# Antibody substitutions along a strand of a UspA domain

An isoleucine with its backbone open to hydrogen bonding lay at the centre of this site, on a strand flanked by helices and charged side chains. The target was a UspA domain-containing protein from Alphaproteobacteria, possibly just one domain of it, and the binder was an antibody Fv. All structures and binding effects described here were computed, and none was measured.

Target sequence: MNKELNFLVVLDDSEEMFKALKYAALRSVRTNGRVAILYTFDTLDFSHWKAVEDIAEAESRDEAESKIEKYENFVLKFTDRKPKKFIMKGDRIECIIDFLNSNKFISNFVLAASSSNTGPGQLITSFTGKHRSKIKVPITIIPSDLSEEEIDNLS

Starting antibody: VH: QVQLVESGGVVVQPGGSLRLSCAASGFTFSKFGMHWVRQAPGKGLEWVSLISSDGDKKHYSDSVKGRFTISRDNSKNSLYLQMNSLRTEDTALYYCAKEDRYNIFDGVLDAWGQGTLVTVSS VL: QSVLTQPPSASGTPGQRVTISCSGSSANTGTRSRNWYQHLPGTAPKLLIYSDDDRYSGVPDRFSGSKSGTSASLAISGLQSEDEADYYCAAEHKSGRVVFGGGTKLTVL

Modelled complex:
Amino acid sequence: MNKELNFLVVLDDSEEMFKALKYAALRSVRTNGRVAILYTFDTLDFSHWKAVEDIAEAESRDEAESKIEKYENFVLKFTDRKPKKFIMKGDRIECIIDFLNSNKFISNFVLAASSSNTGPGQLITSFTGKHRSKIKVPITIIPSDLSEEEIDNLS
Amino acid sequence: QVQLVESGGVVVQPGGSLRLSCAASGFTFSKFGMHWVRQAPGKGLEWVSLISSDGDKKHYSDSVKGRFTISRDNSKNSLYLQMNSLRTEDTALYYCAKEDRYNIFDGVLDAWGQGTLVTVSS
Amino acid sequence: QSVLTQPPSASGTPGQRVTISCSGSSANTGTRSRNWYQHLPGTAPKLLIYSDDDRYSGVPDRFSGSKSGTSASLAISGLQSEDEADYYCAAEHKSGRVVFGGGTKLTVL
Repeated sequence: MNKELNFLVVLDDSEEMFKALKYAALRSVRTNGRVAILYTFDTLDFSHWKAVEDIAEAESRDEAESKIEKYENFVLKFTDRKPKKFIMKGDRIECIIDFLNSNKFISNFVLAASSSNTGPGQLITSFTGKHRSKIKVPITIIPSDLSEEEIDNLS
Repeated sequence: QVQLVESGGVVVQPGGSLRLSCAASGFTFSKFGMHWVRQAPGKGLEWVSLISSDGDKKHYSDSVKGRFTISRDNSKNSLYLQMNSLRTEDTALYYCAKEDRYNIFDGVLDAWGQGTLVTVSS
Repeated sequence: QSVLTQPPSASGTPGQRVTISCSGSSANTGTRSRNWYQHLPGTAPKLLIYSDDDRYSGVPDRFSGSKSGTSASLAISGLQSEDEADYYCAAEHKSGRVVFGGGTKLTVL
């Protein structure tokens, strides 16, 4: 039985994602594991790269590293354990499927529900629907309306 | 399960040409960048060249630039290194190596072949 | 232009802890993530550590990595005779290119 549980969070800029990060961090402490952070460059994001390859790569790298540092610092408010950090290029859903099937140390995939009226968010819709059989890791969905205190009490 | 098998290493004369091959299996070859790395007798590992997953991006070490050409055929799961104008200092065991795609800015080579020996001598 | 500097050799006895250093020589390349490879002559090199301190799948937990600024270290605790090998640090250097350190030959006495 695996005592160390590692929790994957896929980064975006939504406020709801920080609830998933906090939950994952607190749970990782309780289970002697770590948060894993995945940042993806969508194919559409790359379609507008600058003409000079080295400049475009440096800017993409700087953006990824800056966002990852911000979220790592947030996670470290709740745990002393440095998160594992990953960067992939490609379609976001395909990247997540590839990552989870190739990186078996992940125990749980944590998502935050969107606060929008158009549904719970693309990732939740995809992995509870069309792609539900493509990963073999439990999914934890964090409600969009949880307060910081409620997250503390649940983890 | 990932396997990389290099071939084509032989003894050649200075100024000669040689083409190395690397057969890949156990992963989706077309999704990964690939590298050549060599080790001369008694020396350390030396990076030689890379090619991106789609073949659009190629880079070479200064020691081989202009003489070596990296290529790939994604339909055959194969990587190649065309070596021209060979010199005695190109004598080395040549490794094929697979890029990681989960840390794209870190230069991680997570699988390697056993190597193929190229000897350049008169 | 960057150079990763390793000591050419290291040694220890079984059960000991051994540390192998890797120093960068330029500001941009010197702070980049360090990867570590184990190479037994006659075999394929094996990835041990990536992203400074993450163990690759299947690597025993007695192998650990660290980095502070431009300096990185590979530590091997509980040294065993099969740990006798060459060890290389590496880093990415622009556009996916890789730079290797000179390598460290570890002898287990």

Numbering runs sequentially along each chain. H: and L: mark the antibody's heavy and light chains, and residues without a prefix belong to the target. Each round was compared with the parent, the best design up to that point.

## CDR-H3 and the strand around Ile87

Round 1 combined H:F105L with L:R32S. H:Phe105, in CDR-H3, had rested against Phe41, Ser60, Arg61 and Ile87, while L:Arg32, in CDR-L1, lay against the like-charged Arg61. The pair was strongly disfavored by the calculation, and no reliable pose emerged. Leucine may have covered too little of the ring's patch, but the two effects could not be separated.

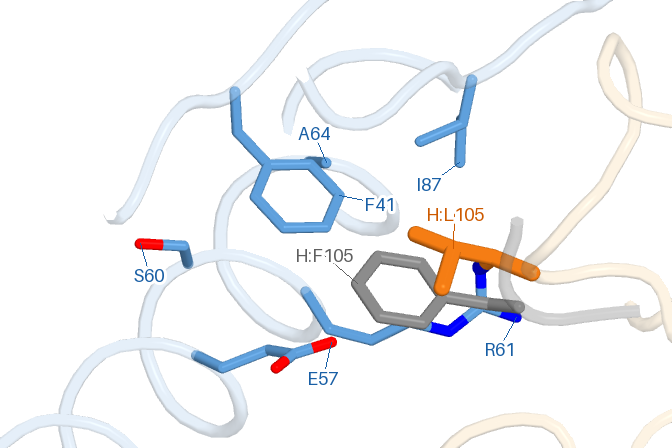
H:F105L near Phe41, Ser60, Arg61 and Ile87, with the old side chain gray, the new one orange and target residues blue. Here and below, any dashes link polar atoms that lie close in one sampled model; only those that persist from model to model count as bonds in the text.

Round 2 made H:Y102F. The tyrosine had paired its backbone with Ile87, leaned on Met88, Asp98, Phe99 and Ser102, and hydrogen-bonded to Asp98 and Ser102. Computed binding went up, and this design became the parent. Phenylalanine kept the backbone bond and the packing with Met88, Phe99 and Ser102. New salt bridges joined H:Lys31 to Asp98 and H:Lys57 to Glu57, and L:Glu92 no longer crowded Glu57. Removing the hydroxyl may have freed Asp98 for a charged partner.

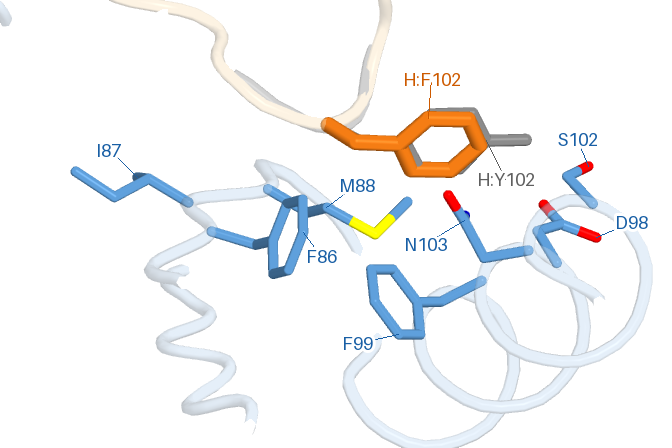
H:Y102F among Ile87, Met88, Asp98, Phe99 and Ser102.

In round 3, H:R101N replaced the arginine that formed a salt bridge with Asp98. This was predicted to destabilize the complex greatly. Asparagine only grazed Ile87, Met88 and Lys89, and the pose shifted, costing H:Phe102 its backbone bond and H:Phe105 its contact with Phe41. The salt bridge probably helped hold the whole loop in place.

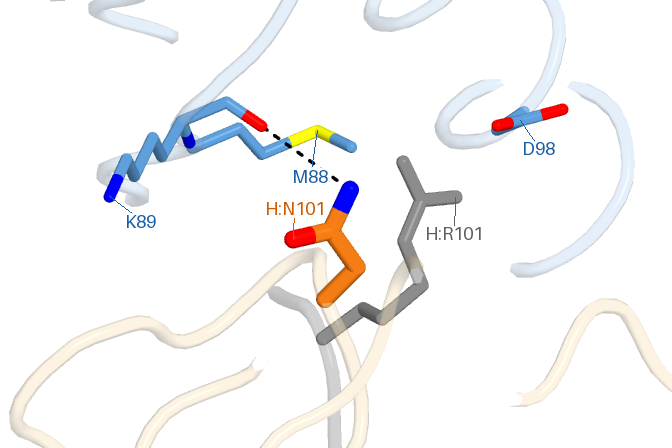
H:R101N beside Met88, Lys89 and Asp98.

Round 4 tested H:F102I, where the ring lay against Met88, Phe99 and Ser102 and the backbone bonded to Ile87. Computed binding fell sharply, and the antibody could not be placed with confidence. Since tyrosine and phenylalanine had both docked, the patch seemed to need a flat ring, which a short, branched side chain could not imitate.

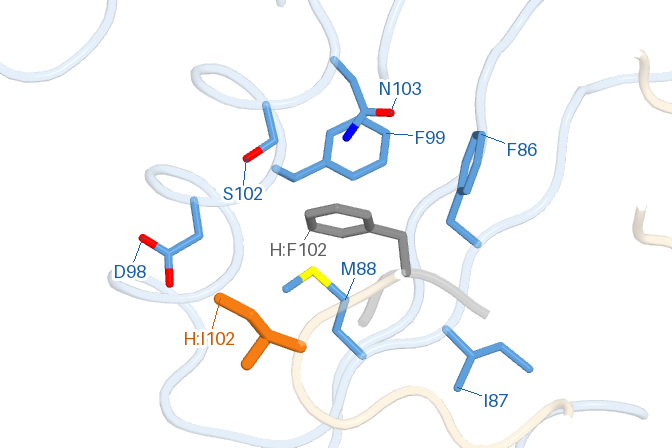
H:F102I laid onto the parent's pose, near Ile87, Met88, Phe99 and Ser102.

Round 5 paired H:D56N with H:F105P. H:Asp56, in CDR-H2, had only brushed Lys50. H:Phe105 had its earlier packing and, in this parent, a backbone hydrogen bond to Arg61. The combination was expected to reduce affinity severely and gave no trustworthy pose. Proline lacks the aromatic ring and constrains the backbone, making it the likelier cause, though it was not tested alone.

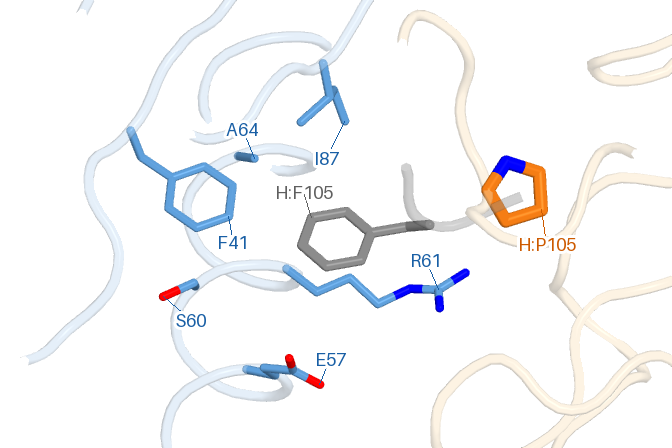
H:F105P laid onto the parent's pose, near Phe41, Ser60, Arg61 and Ile87.

## The Arg61 and Asp98 flanks

Round 6 introduced L:E92Q in CDR-L3, neutralizing a salt-bridge partner of Arg61. Computed binding stayed about level, so the parent was retained. Glutamine scarcely reached Arg61, but L:Arg32 gained a salt bridge with Glu65, which may have offset the loss.

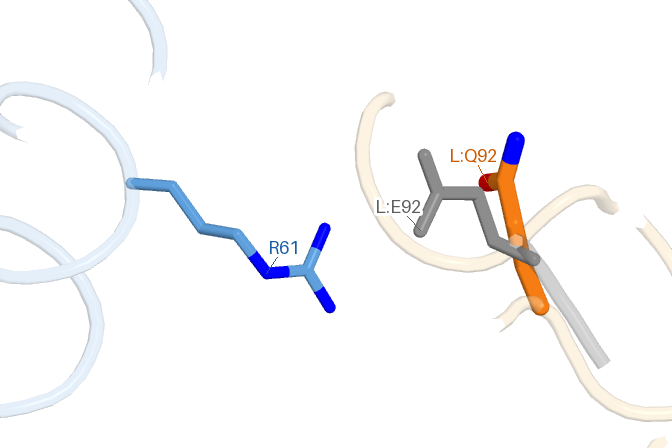
L:E92Q next to Arg61.

Round 7 brought together H:N103Q and H:F105E. The asparagine had lightly touched Lys85, Phe86 and Ile87, and the phenylalanine had covered the patch between Phe41 and Arg61. The calculation heavily disfavored the variant, whose pose was uncertain. A carboxylate beside Phe41 and Ile87 was plausibly costly, although the longer glutamine could also have contributed.

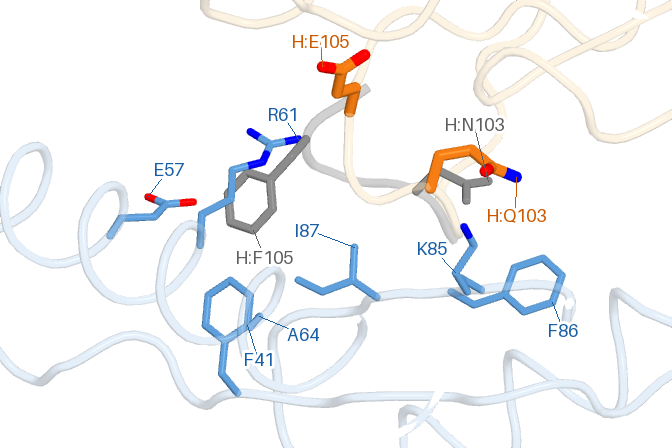
H:N103Q and H:F105E near Phe41, Arg61, Lys85, Phe86 and Ile87.

Round 8 made H:R101K, again at the arginine paired with Asp98. Predicted binding dropped steeply. Lysine still bridged to Asp98, but H:Lys31 lost its own bridge to that residue. Positive charge alone was apparently insufficient, and arginine's broad guanidinium group may have let Asp98 engage both partners.

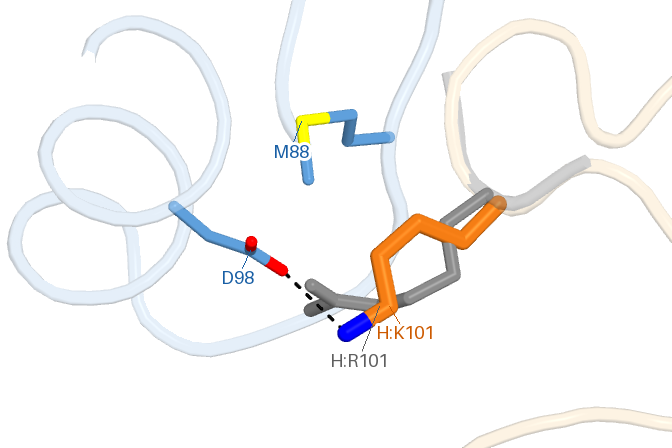
H:R101K beside Met88 and Asp98.

In round 9, H:F105D alone removed the ring that contacted Phe41, Ser60, Arg61 and Ile87. It was predicted to be highly destabilizing, and no dependable pose was found. Even with Arg61 nearby, an acid could not stand in for phenylalanine. This isolated substitution suggested a need for a large nonpolar surface, consistent with the leucine, proline and glutamate variants.

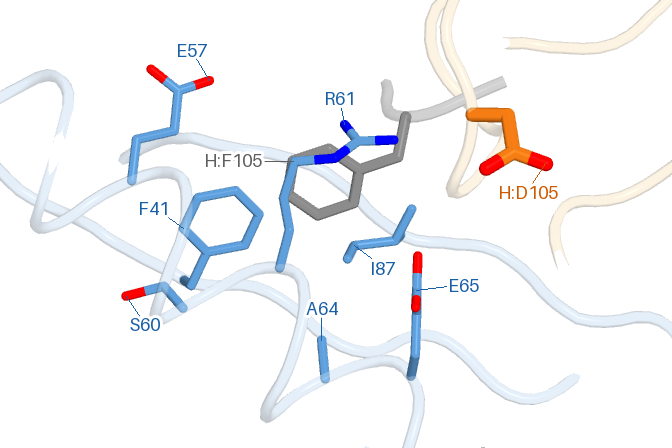
H:F105D near Phe41, Ser60, Arg61 and Ile87.

## The charged rim and the CDR-H3 loop

Round 10 combined H:D56R with L:D54E. H:Asp56 had been in marginal contact with Lys50, while L:Asp54, in CDR-L2, formed salt bridges with Arg34 and Lys84. The pair was expected to enhance affinity, and both substitutions were carried forward. Glutamate kept both bridges, and the arginine found no stable target partner. The longer acid may have reached its partners more easily, but neither change could be credited individually.

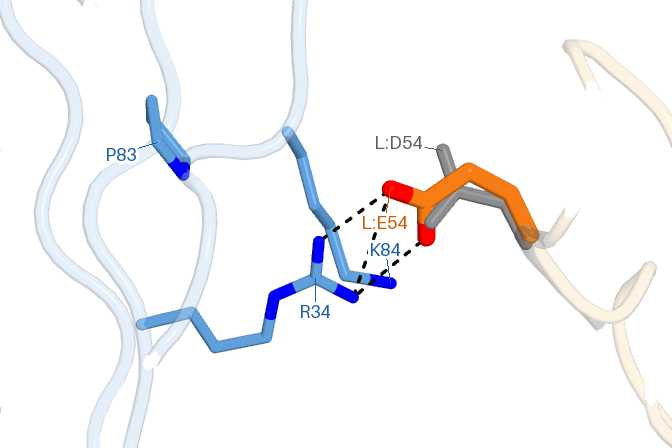
L:D54E facing Arg34, Pro83 and Lys84.

Round 11 made H:D106E at a CDR-H3 residue with no persistent target contact. The calculation favored it, and it joined the parent. Glutamate also stayed clear of the target, while Arg61 lost both its hydrogen bond to the H:Phe105 backbone and its salt bridge to L:Glu92. The contacts did not explain the gain.

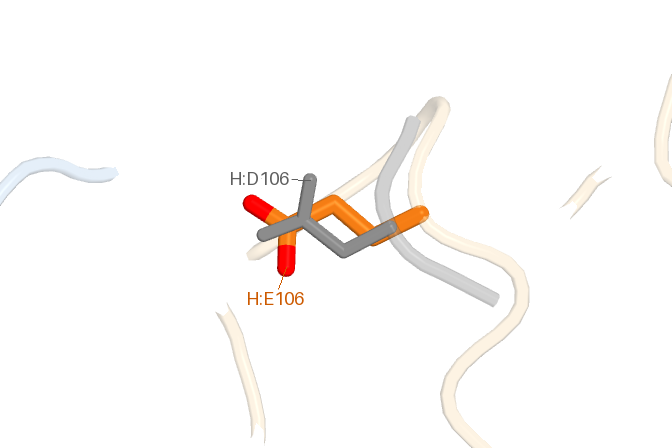
H:D106E, with no target residue close enough to be drawn.

Round 12 tried L:K94R in CDR-L3, where lysine had no lasting hold on the target. Predicted affinity was essentially unchanged, and the substitution was not kept. Arginine skimmed the target's Asp54 and Glu57, presumably too loosely to matter.

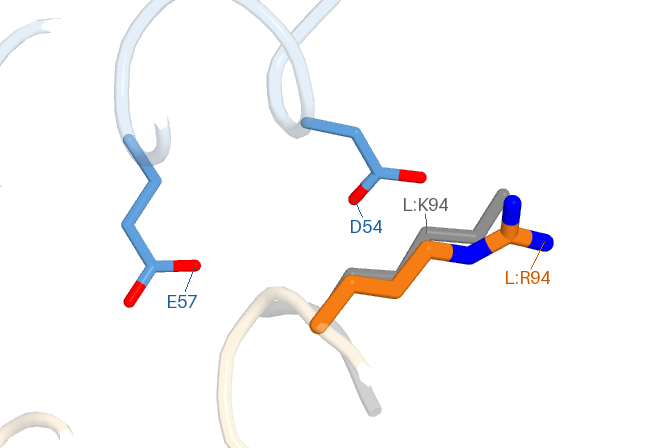
L:K94R near the target's Asp54 and Glu57.

In round 13, H:R101D reversed the charge of the arginine, which both lay against Asp98 and formed a salt bridge with it. Computed binding went far down, leaving no credible pose. Repulsion from Asp98 probably compounded the loss of the guanidinium group, which asparagine and lysine had also lacked.

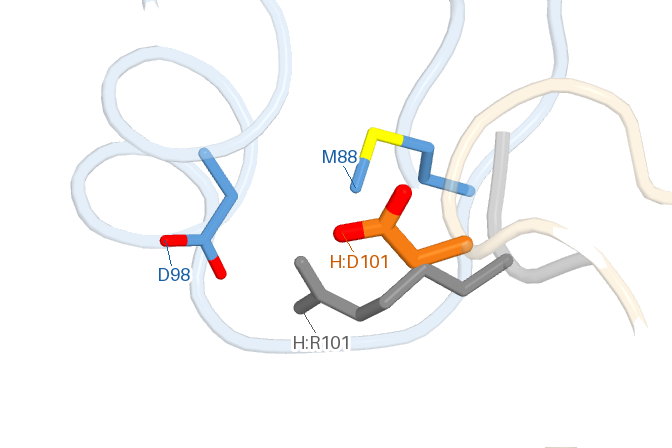
H:R101D beside Met88 and Asp98.

## CDR-L2 and CDR-H2

Round 14 lengthened the salt-bridge partner of Lys82 with L:D53E. The calculation showed no clear preference, and the parent stood. The bridge persisted, suggesting that the flexible lysine could accommodate either acid.

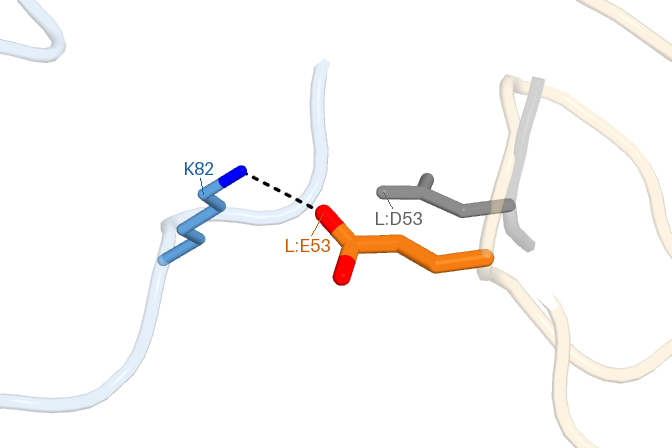
L:D53E facing Lys82.

Round 15 placed H:S53D at a CDR-H2 serine that did not consistently touch the target. Its predicted effect on stability was negligible, so it was set aside. Aspartate made no regular contact either, and the added charge probably faced solvent.

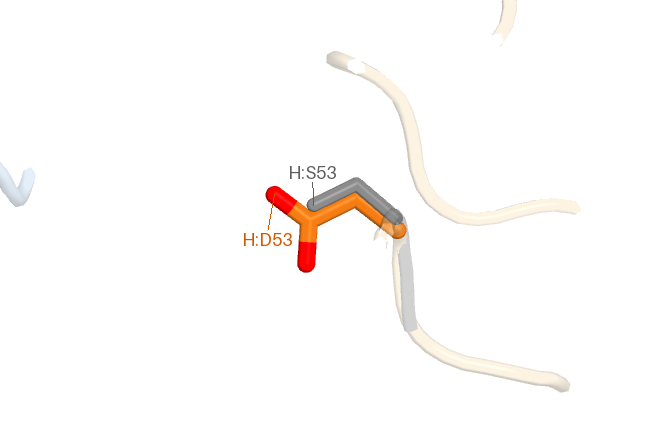
H:S53D, with no target residue within drawing distance.

Round 16 made H:K57N, at a lysine that by then only grazed Glu53 and Glu57. Affinity was expected to remain about the same, and the parent was kept. Asparagine still brushed Glu53, H:Phe105 gained contact with Glu57, and L:Glu92 moved near that like charge. These small shifts may have cancelled out.

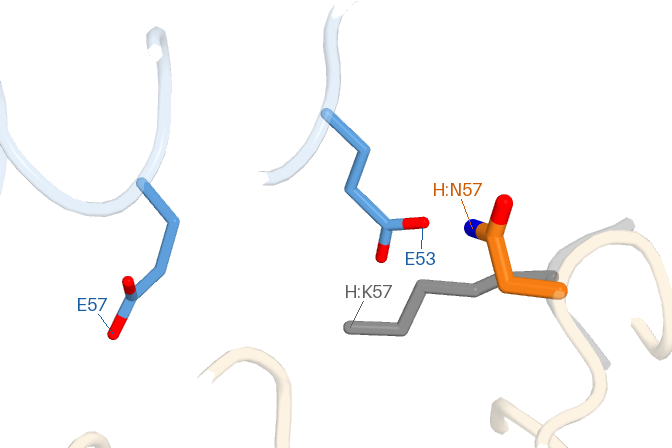
H:K57N near Glu53 and Glu57.

## What the site favored

The best design was the parent from round 11, carrying H:D56R, H:Y102F, H:D106E and L:D54E. Its interface was modelled with confidence, and its predicted binding was far better than that of the starting antibody.

Final antibody: VH: QVQLVESGGVVVQPGGSLRLSCAASGFTFSKFGMHWVRQAPGKGLEWVSLISSDGRKKHYSDSVKGRFTISRDNSKNSLYLQMNSLRTEDTALYYCAKEDRFNIFEGVLDAWGQGTLVTVSS VL: QSVLTQPPSASGTPGQRVTISCSGSSANTGTRSRNWYQHLPGTAPKLLIYSDDERYSGVPDRFSGSKSGTSASLAISGLQSEDEADYYCAAEHKSGRVVFGGGTKLTVL

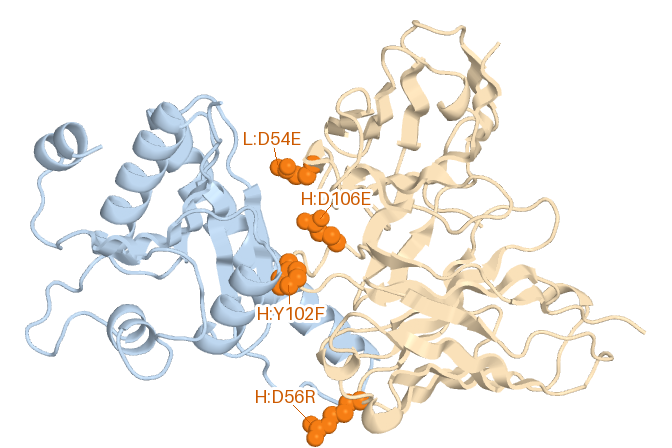
The final complex, with the target pale blue, the antibody pale orange and side chains that differ from the start as orange spheres.

The predictions favored a CDR-H3 that paired with the target's strand. H:Phe102 and H:Ile104 made backbone hydrogen bonds with Ile87, and H:Asn103 bonded to the backbone of Lys85. Nonpolar side chains flanked this pairing. Position H:102 favored an aromatic ring against Met88 and Phe99, with phenylalanine ahead of tyrosine. H:Phe105 covered Phe41, Ser60, Arg61 and Ile87, and the unvaried H:Ile104 packed with Phe41, Ile87, Met88 and Lys89.

Among the charges, the calculation favored arginine specifically at H:101, sharing Asp98 with H:Lys31. Acids at L:53 and L:54 matched Lys82, Arg34 and Lys84, with either length tolerated at L:53. Glutamate was preferred at H:106 for reasons that remained unclear, while the changes tried at H:53, H:57, L:92 and L:94 mattered little. The predictions argued against replacing H:Arg101, even with lysine, and against giving up the ring at H:102 or H:105, whether for a smaller nonpolar side chain or, at H:105, an acid.